Student: The target is a bacterial matrixin family metalloprotease, with this sequence: DKNQATIYIATRDSELVSAYKQAISNWNATGAFVLQTTDNPNADIIAKDYSDAKTQAAGVAETERNALTNRISKVTVKLNTFYLKNKQFGYDHTRIVNTAEHELGHALGLGHNDQQHSVMQSKGSHYGIQEVDIQTL

The starting design is a 70-residue minibinder: MITEEELEAAVRELREAFRRAREETERLNRVNRLLAQAGGSDRYRIITRDAVDMPLEEQARIYLESLRQQ

Modelled complex:
Amino acid sequence: DKNQATIYIATRDSELVSAYKQAISNWNATGAFVLQTTDNPNADIIAKDYSDAKTQAAGVAETERNALTNRISKVTVKLNTFYLKNKQFGYDHTRIVNTAEHELGHALGLGHNDQQHSVMQSKGSHYGIQEVDIQTL
Amino acid sequence: MITEEELEAAVRELREAFRRAREETERLNRVNRLLAQAGGSDRYRIITRDAVDMPLEEQARIYLESLRQQ
């Protein structure tokens, strides 16, 4: 029960919906965590989008932890369409999926990892989930 | 057509905007940590990922082009 969470996909952009679904499937395929998609907006994880040219961020994770247990209790993840939907920045579908996986990695409790090939690198989007990401859960 | 002056202004604008965005995130995270230490029950944290690894001038050109598409 600790290694599972519900997720509500709030974006209506069909490519982002597809990317979130693929990212969920890819995390589930690791066997290390179960993400269950729900139509209930009171899910543990809310997956949405926004557009902002005035930041370097391609994605944002806002996490909330229960102070008594130190467990994550709620997460909002957001994908920045200014970058992800603009071909001049080089975002093909695979890189959008990698970005969604990255934000969901934060929702699962992972921090950045710039020392290895990892979905959790702090910039770029060249890697999906790697063995090291699974081992860090 | 994008002039050199427009590009230089956009570079300065984006550099400052990016710095302000990072500083605001850091400020909010610091406030959230202090509230948690003072007896709050939850710890709230904002974590971001940088979108691109390209020179700021290139980003500024794309930004200016996006404004002209309206």

Where do they meet?

Tutor: A binder strand pairs with the target's A58 to N66 strand, passing the catalytic helix bearing H102, E103 and H106. Two binder helices rest against the target's A53 to Q56 loop and its Y83, Q88 and F89. Every structure and binding effect here is computed, not measured. Each candidate is built on and compared with the incumbent, the best design so far.

Student: What about I to R at position 46, A to F at position 51 and S to A at position 66?

Tutor: I46 touches target E62, A51 nestles against target A58 and Y83, and S66 grazes target F82. Computed binding drops sharply, leaving no reliable pose. Phenylalanine may overfill that niche, though no mutation is isolated.

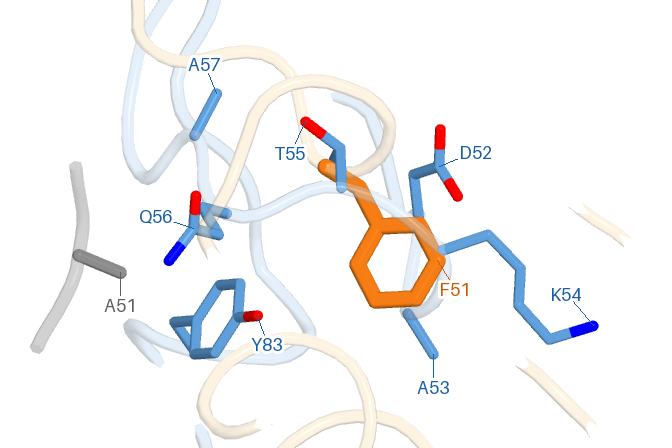
A to F at position 51, overlaid on the incumbent's pose near target Q56 and Y83, with the old side chain gray, the new orange and target residues blue. Here and below, any dashes link polar atoms that lie close in one sampled model; only those that persist from model to model count as bonds in the text.

Student: E to Q at position 13, with R to H at position 49?

Tutor: E13 forms a salt bridge with target K54, and R49 hydrogen-bonds to target H102. The prediction hardly moves. Q13 has no lasting contact and H49 lies against target A57 and V60, so neither original seems essential.

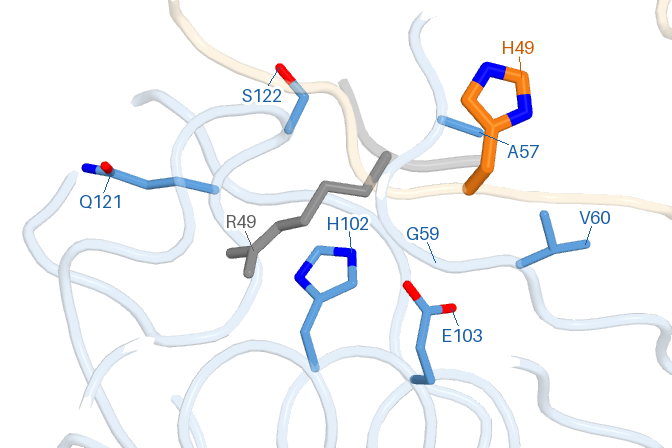
R to H at position 49, near target A57, V60 and H102.

Student: And F to Y at position 18, T to D at position 48 and R to H at position 49?

Tutor: F18 covers target K54 to Q56, T48 touches target A57 and V60, and R49 reaches target H102. Computed binding stays level. Y18 adds a hydrogen bond to target Y83, while D48 pairs with target A61, suggesting the strand can slide.

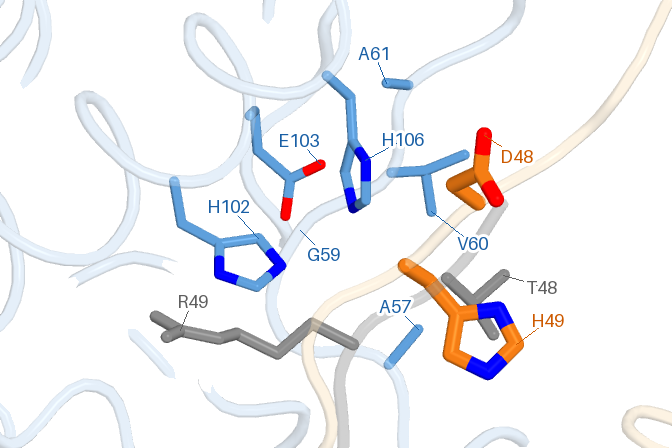
T to D at position 48 and R to H at position 49, near target V60, A61 and H106.

Student: R to W at position 45, plus D to I at position 50?

Tutor: Their backbones pair with target T63 and S122, respectively. The modelled interface deteriorates badly, and no dependable pose emerges. Two bulky hydrophobic groups may suit these polar surroundings poorly.

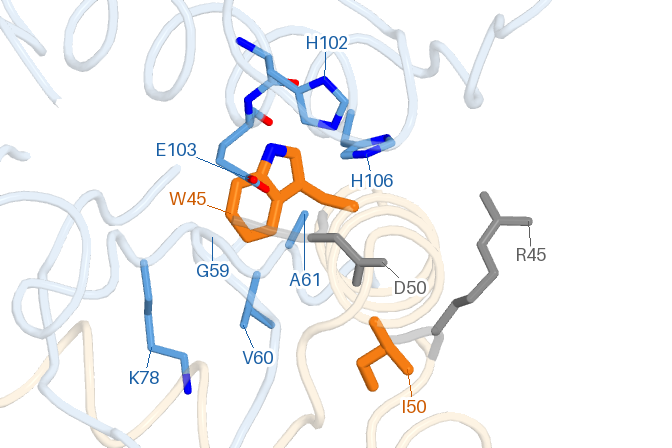
R to W at position 45 and D to I at position 50, overlaid on the incumbent's pose near target V60, H102 and E103.

Student: Y to V at position 44, R to N at position 49 and Q to I at position 59?

Tutor: Y44 hydrogen-bonds to target E62, R49 to target H102, and Q59 brushes target Y83. This candidate is predicted to bind more tightly and becomes the incumbent. V44 pairs with target R65, N49 touches target A57, and I59 meets target F89. The strand shifts by one residue, placing D50 beside target H102. Valine's strand preference and isoleucine's hydrophobic contact may both help.

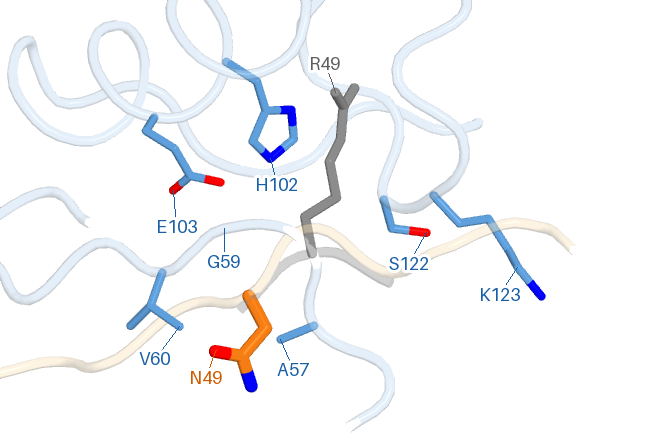
R to N at position 49, near target A57, G59 and H102.

Student: What of R to K at position 43, I to V at position 46 and D to I at position 53?

Tutor: R43 now forms a salt bridge with target E64, I46 pairs with target T63, and D53 hydrogen-bonds to target H126. Computed binding goes down. V46 keeps its pairing, but both side-chain bonds vanish, and binder V52 loosens from target Q56, any of which could contribute.

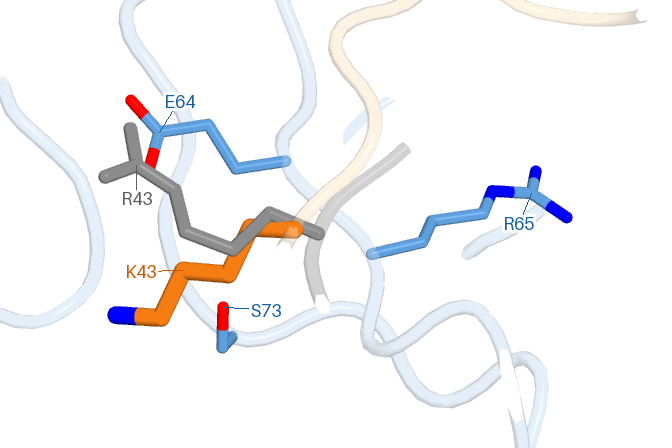
R to K at position 43, near target E64 and R65.

Student: A to S at position 17, with I to R at position 62?

Tutor: A17 touches target K54, and I62 lies against target Q88 and F89. The pair is predicted to diminish binding. Those contacts persist and R62 bonds to the target's Q88 backbone, but binder E13 and Y63 release target K54. A charged group may fit poorly beside target F89.

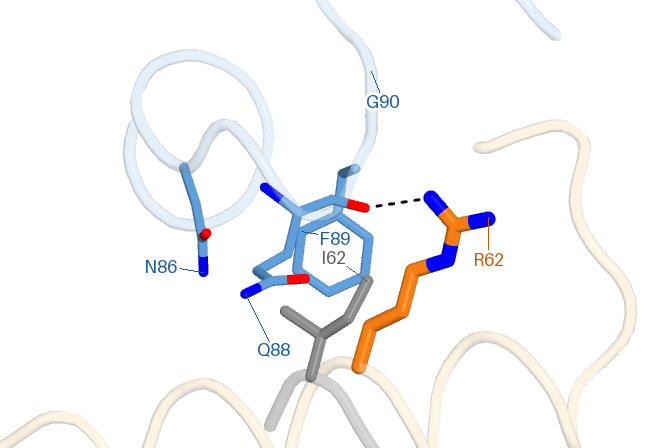
I to R at position 62, near target Q88 and F89.

Student: I to T at position 46 and V to Y at position 52?

Tutor: I46 pairs with target T63, while V52 tucks among target Q56, A58 and Y83. This scores below the incumbent. T46 stays paired, and Y52 reaches target F89 and Y91 but leaves target A58. The ring may be too large to seat as valine does.

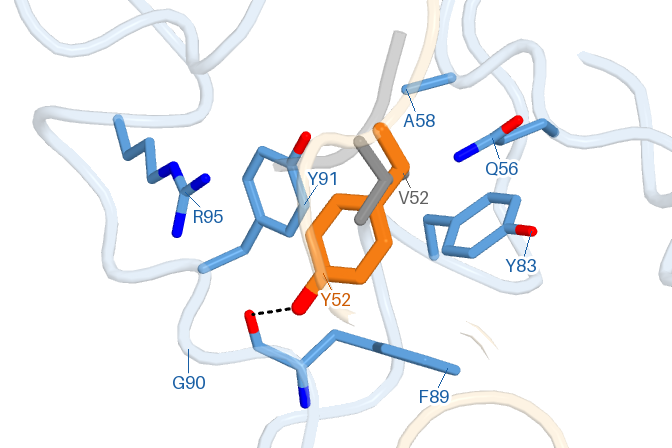
V to Y at position 52, near target A58, Y83 and F89.

Student: F to L at position 18, with R to L at position 43?

Tutor: F18 spans target K54 to Q56, and R43 bridges to target E64. Predicted binding falls steeply, with no trustworthy pose. Since tyrosine is tolerated at 18, the lost ring is a plausible cause, though L43 may share responsibility.

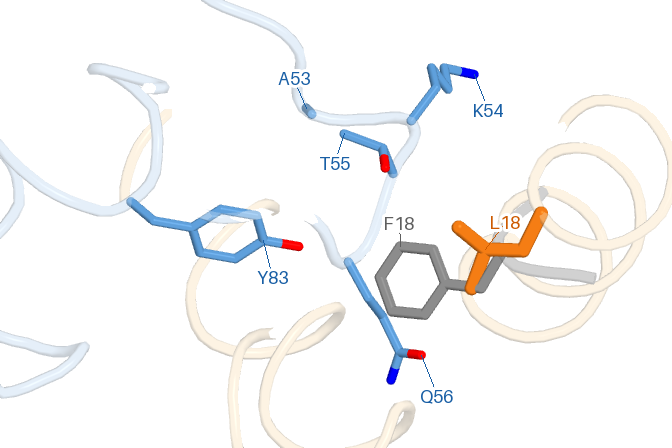
F to L at position 18, near target K54, T55 and Q56.

Student: A to M at position 17, R to H at position 43 and R to G at position 45?

Tutor: A17 meets target K54, and both arginines form salt bridges with target E64. The candidate is predicted to bind more weakly. M17 keeps its contact, but H43 and G45 only skim the target. Lost charge pairing and glycine's flexibility may loosen the strand.

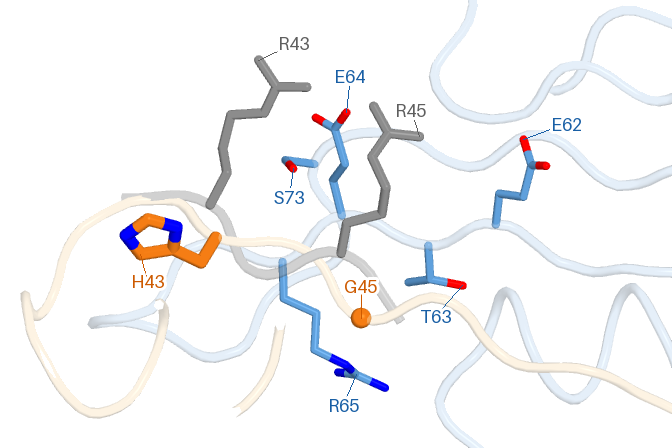
R to H at position 43 and R to G at position 45, near target T63 and E64.

Student: R to L at position 45 and Y to I at position 63?

Tutor: R45 bridges to target E64, and Y63 rests on target A53, K54 and F82. Computed binding plunges, and the pose becomes uncertain. Removing a salt bridge and an aromatic contact together may weaken two separate anchors.

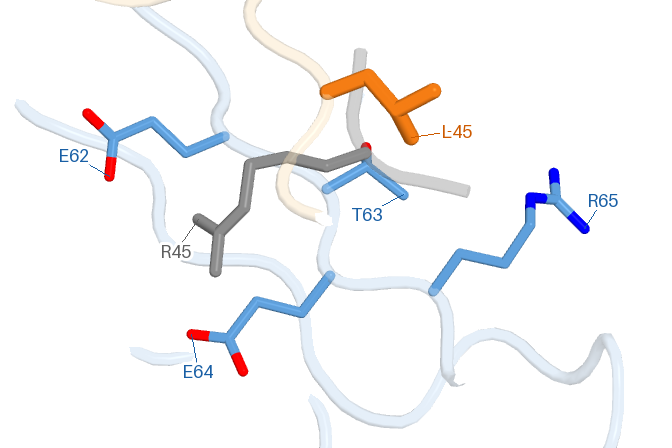
R to L at position 45, near target E62 and E64.

Student: I to N at position 62, with Y to M at position 63?

Tutor: I62 touches target Q88 and F89, and Y63 covers target A53, K54 and F82. The modelled interface deteriorates. N62 bonds to the target's Q88 backbone, as arginine does, and M63 loses target K54. That bond probably cannot replace hydrophobic packing.

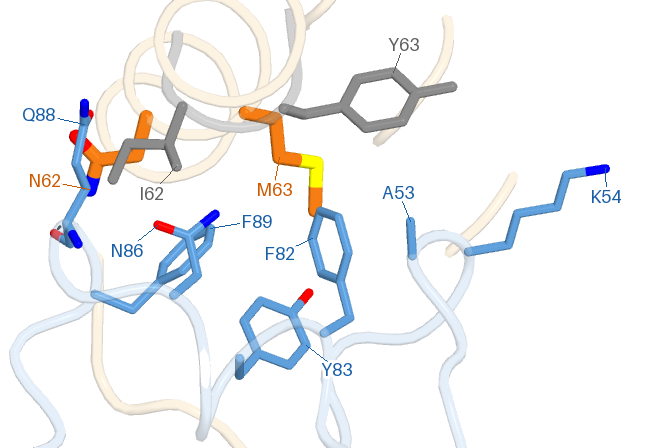
I to N at position 62 and Y to M at position 63, near target K54, F82 and F89.

Student: D to E at position 42 and A to E at position 51?

Tutor: D42 pairs with target A67, and A51 with target S122 and G124. The candidate scores alongside the incumbent, which stays. E51 adds contact with target Q56, and the backbone bonds survive, probably explaining the tolerance.

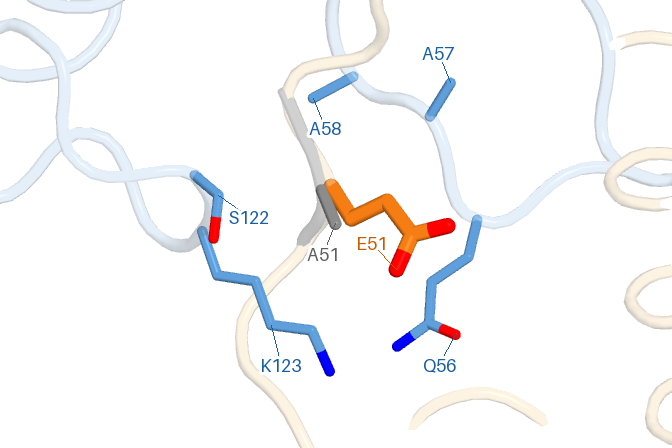
A to E at position 51, near target Q56 and S122.

Student: E to A at position 13, plus D to N at position 42?

Tutor: E13 bridges to target K54, and D42 pairs with target A67. Computed binding is essentially unchanged. N42 keeps its pairing and touches target L68, while A13 gives up the salt bridge, which again looks dispensable.

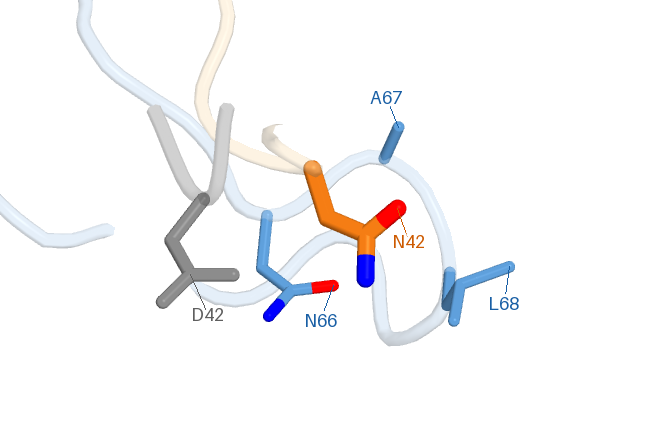
D to N at position 42, near target A67 and L68.

Student: A to G at position 17 and V to H at position 52?

Tutor: A17 touches target K54, and V52 sits among target Q56, A58 and Y83. These mutations are predicted to diminish binding. G17 scarcely reaches the target, and H52 bonds to target Y83 but abandons target Q56 and A58. Again a ring seems to fit poorly, and glycine may also destabilize the binder's helix.

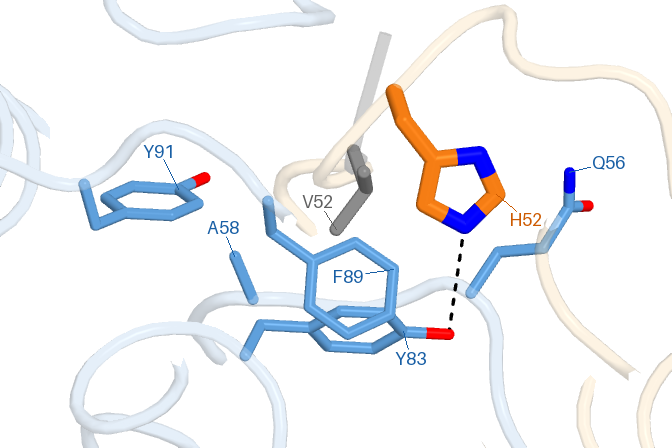
V to H at position 52, near target Q56, A58 and Y83.

Student: D to H at position 50, with A to E at position 51?

Tutor: D50 lies against target H102, close to the like-charged target E103, and A51 pairs with target S122 and G124. Computed binding goes up, making this the incumbent. H50 hydrogen-bonds to target H102, S122 and S125, E51 touches target Q56, and binder D53 gains a salt bridge with target R95. Since E51 appears in an earlier neutral candidate, histidine is the likelier contributor, perhaps by relieving repulsion.

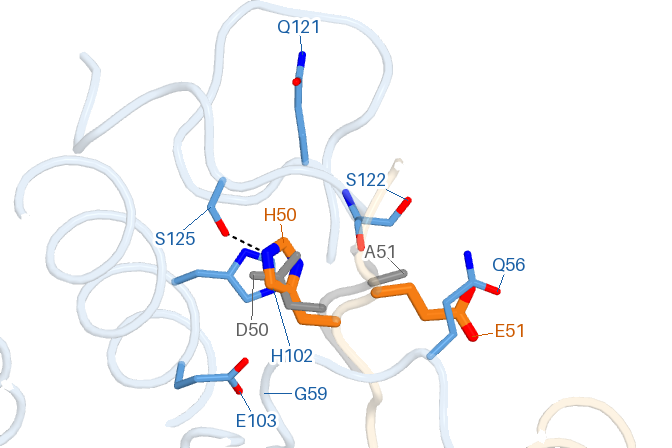
D to H at position 50 and A to E at position 51, near target Q56, H102 and E103.

Student: I to P at position 46, H to D at position 50 and I to L at position 59?

Tutor: I46 pairs with target T63, H50 bonds to target H102, and I59 touches target Q56 and F89. This scores far below the incumbent, without a credible pose. Aspartate at 50 permits a pose in earlier designs, so suspicion falls on proline, which lacks the backbone NH used in strand pairing.

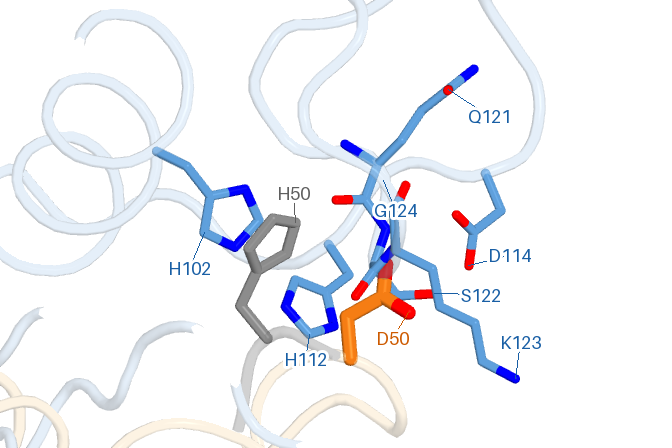
H to D at position 50, overlaid on the incumbent's pose near target H102, H112 and S122.

Student: R to E at position 43, E to L at position 51 and E to D at position 65?

Tutor: R43 touches target E64, E51 touches target Q56, and E65 hydrogen-bonds to target Q88. Predicted binding holds steady. L51 and D65 preserve their contacts, while E43 bonds to target N66 and S73, perhaps offsetting repulsion from target E64.

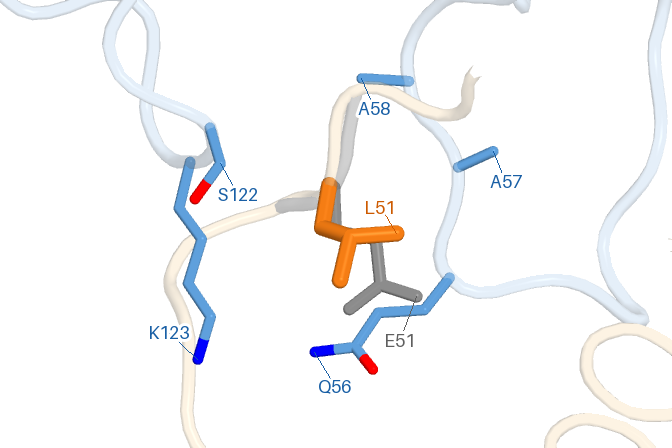
E to L at position 51, near target Q56, A57 and K123.

Student: N to R at position 49 and E to P at position 51?

Tutor: N49 touches target A57, and E51 pairs with target S122 and G124. The modelled interface fares about the same. R49 makes only glancing contacts, and P51 keeps the bond to target G124 but not S122. The contacts don't explain why that loss is tolerated.

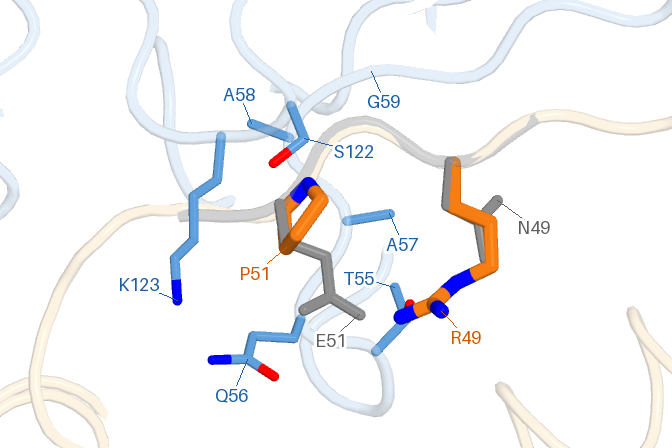
N to R at position 49 and E to P at position 51, near target A57, S122 and K123.

Student: Which design is best overall?

Tutor: The incumbent carrying V44, N49, H50, E51 and I59, predicted to bind far more tightly than the start: MITEEELEAAVRELREAFRRAREETERLNRVNRLLAQAGGSDRVRIITNHEVDMPLEEIARIYLESLRQQ

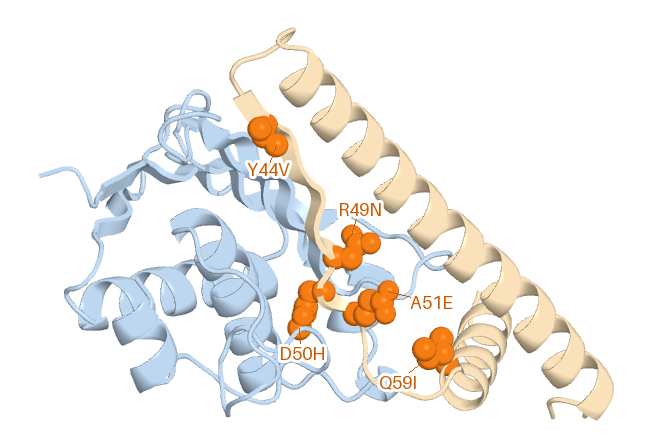
The final complex, with the target pale blue, the binder pale orange and side chains that differ from the start as orange spheres.

Student: So what does this target want from a binder?

Tutor: The predictions favor a strand paired through binder positions 44, 46, 48 and 50, with histidine at 50 beside target H102 and E103. They favor compact V52 against target A58 and Y83, hydrophobic I59 and I62 at target F89, and aromatics at 18 and 63 along the target's A53 to Q56 loop. A17, R45 and D53 look worth keeping, while binder positions 13, 42, 49 and 51 tolerate variety in the shifted strand or at the periphery. The predictions argue against proline at 46, rings at 52, polar residues at 62, and hydrophobic residues or glycine at 45, though each of these inferences rests on mutations made in combination.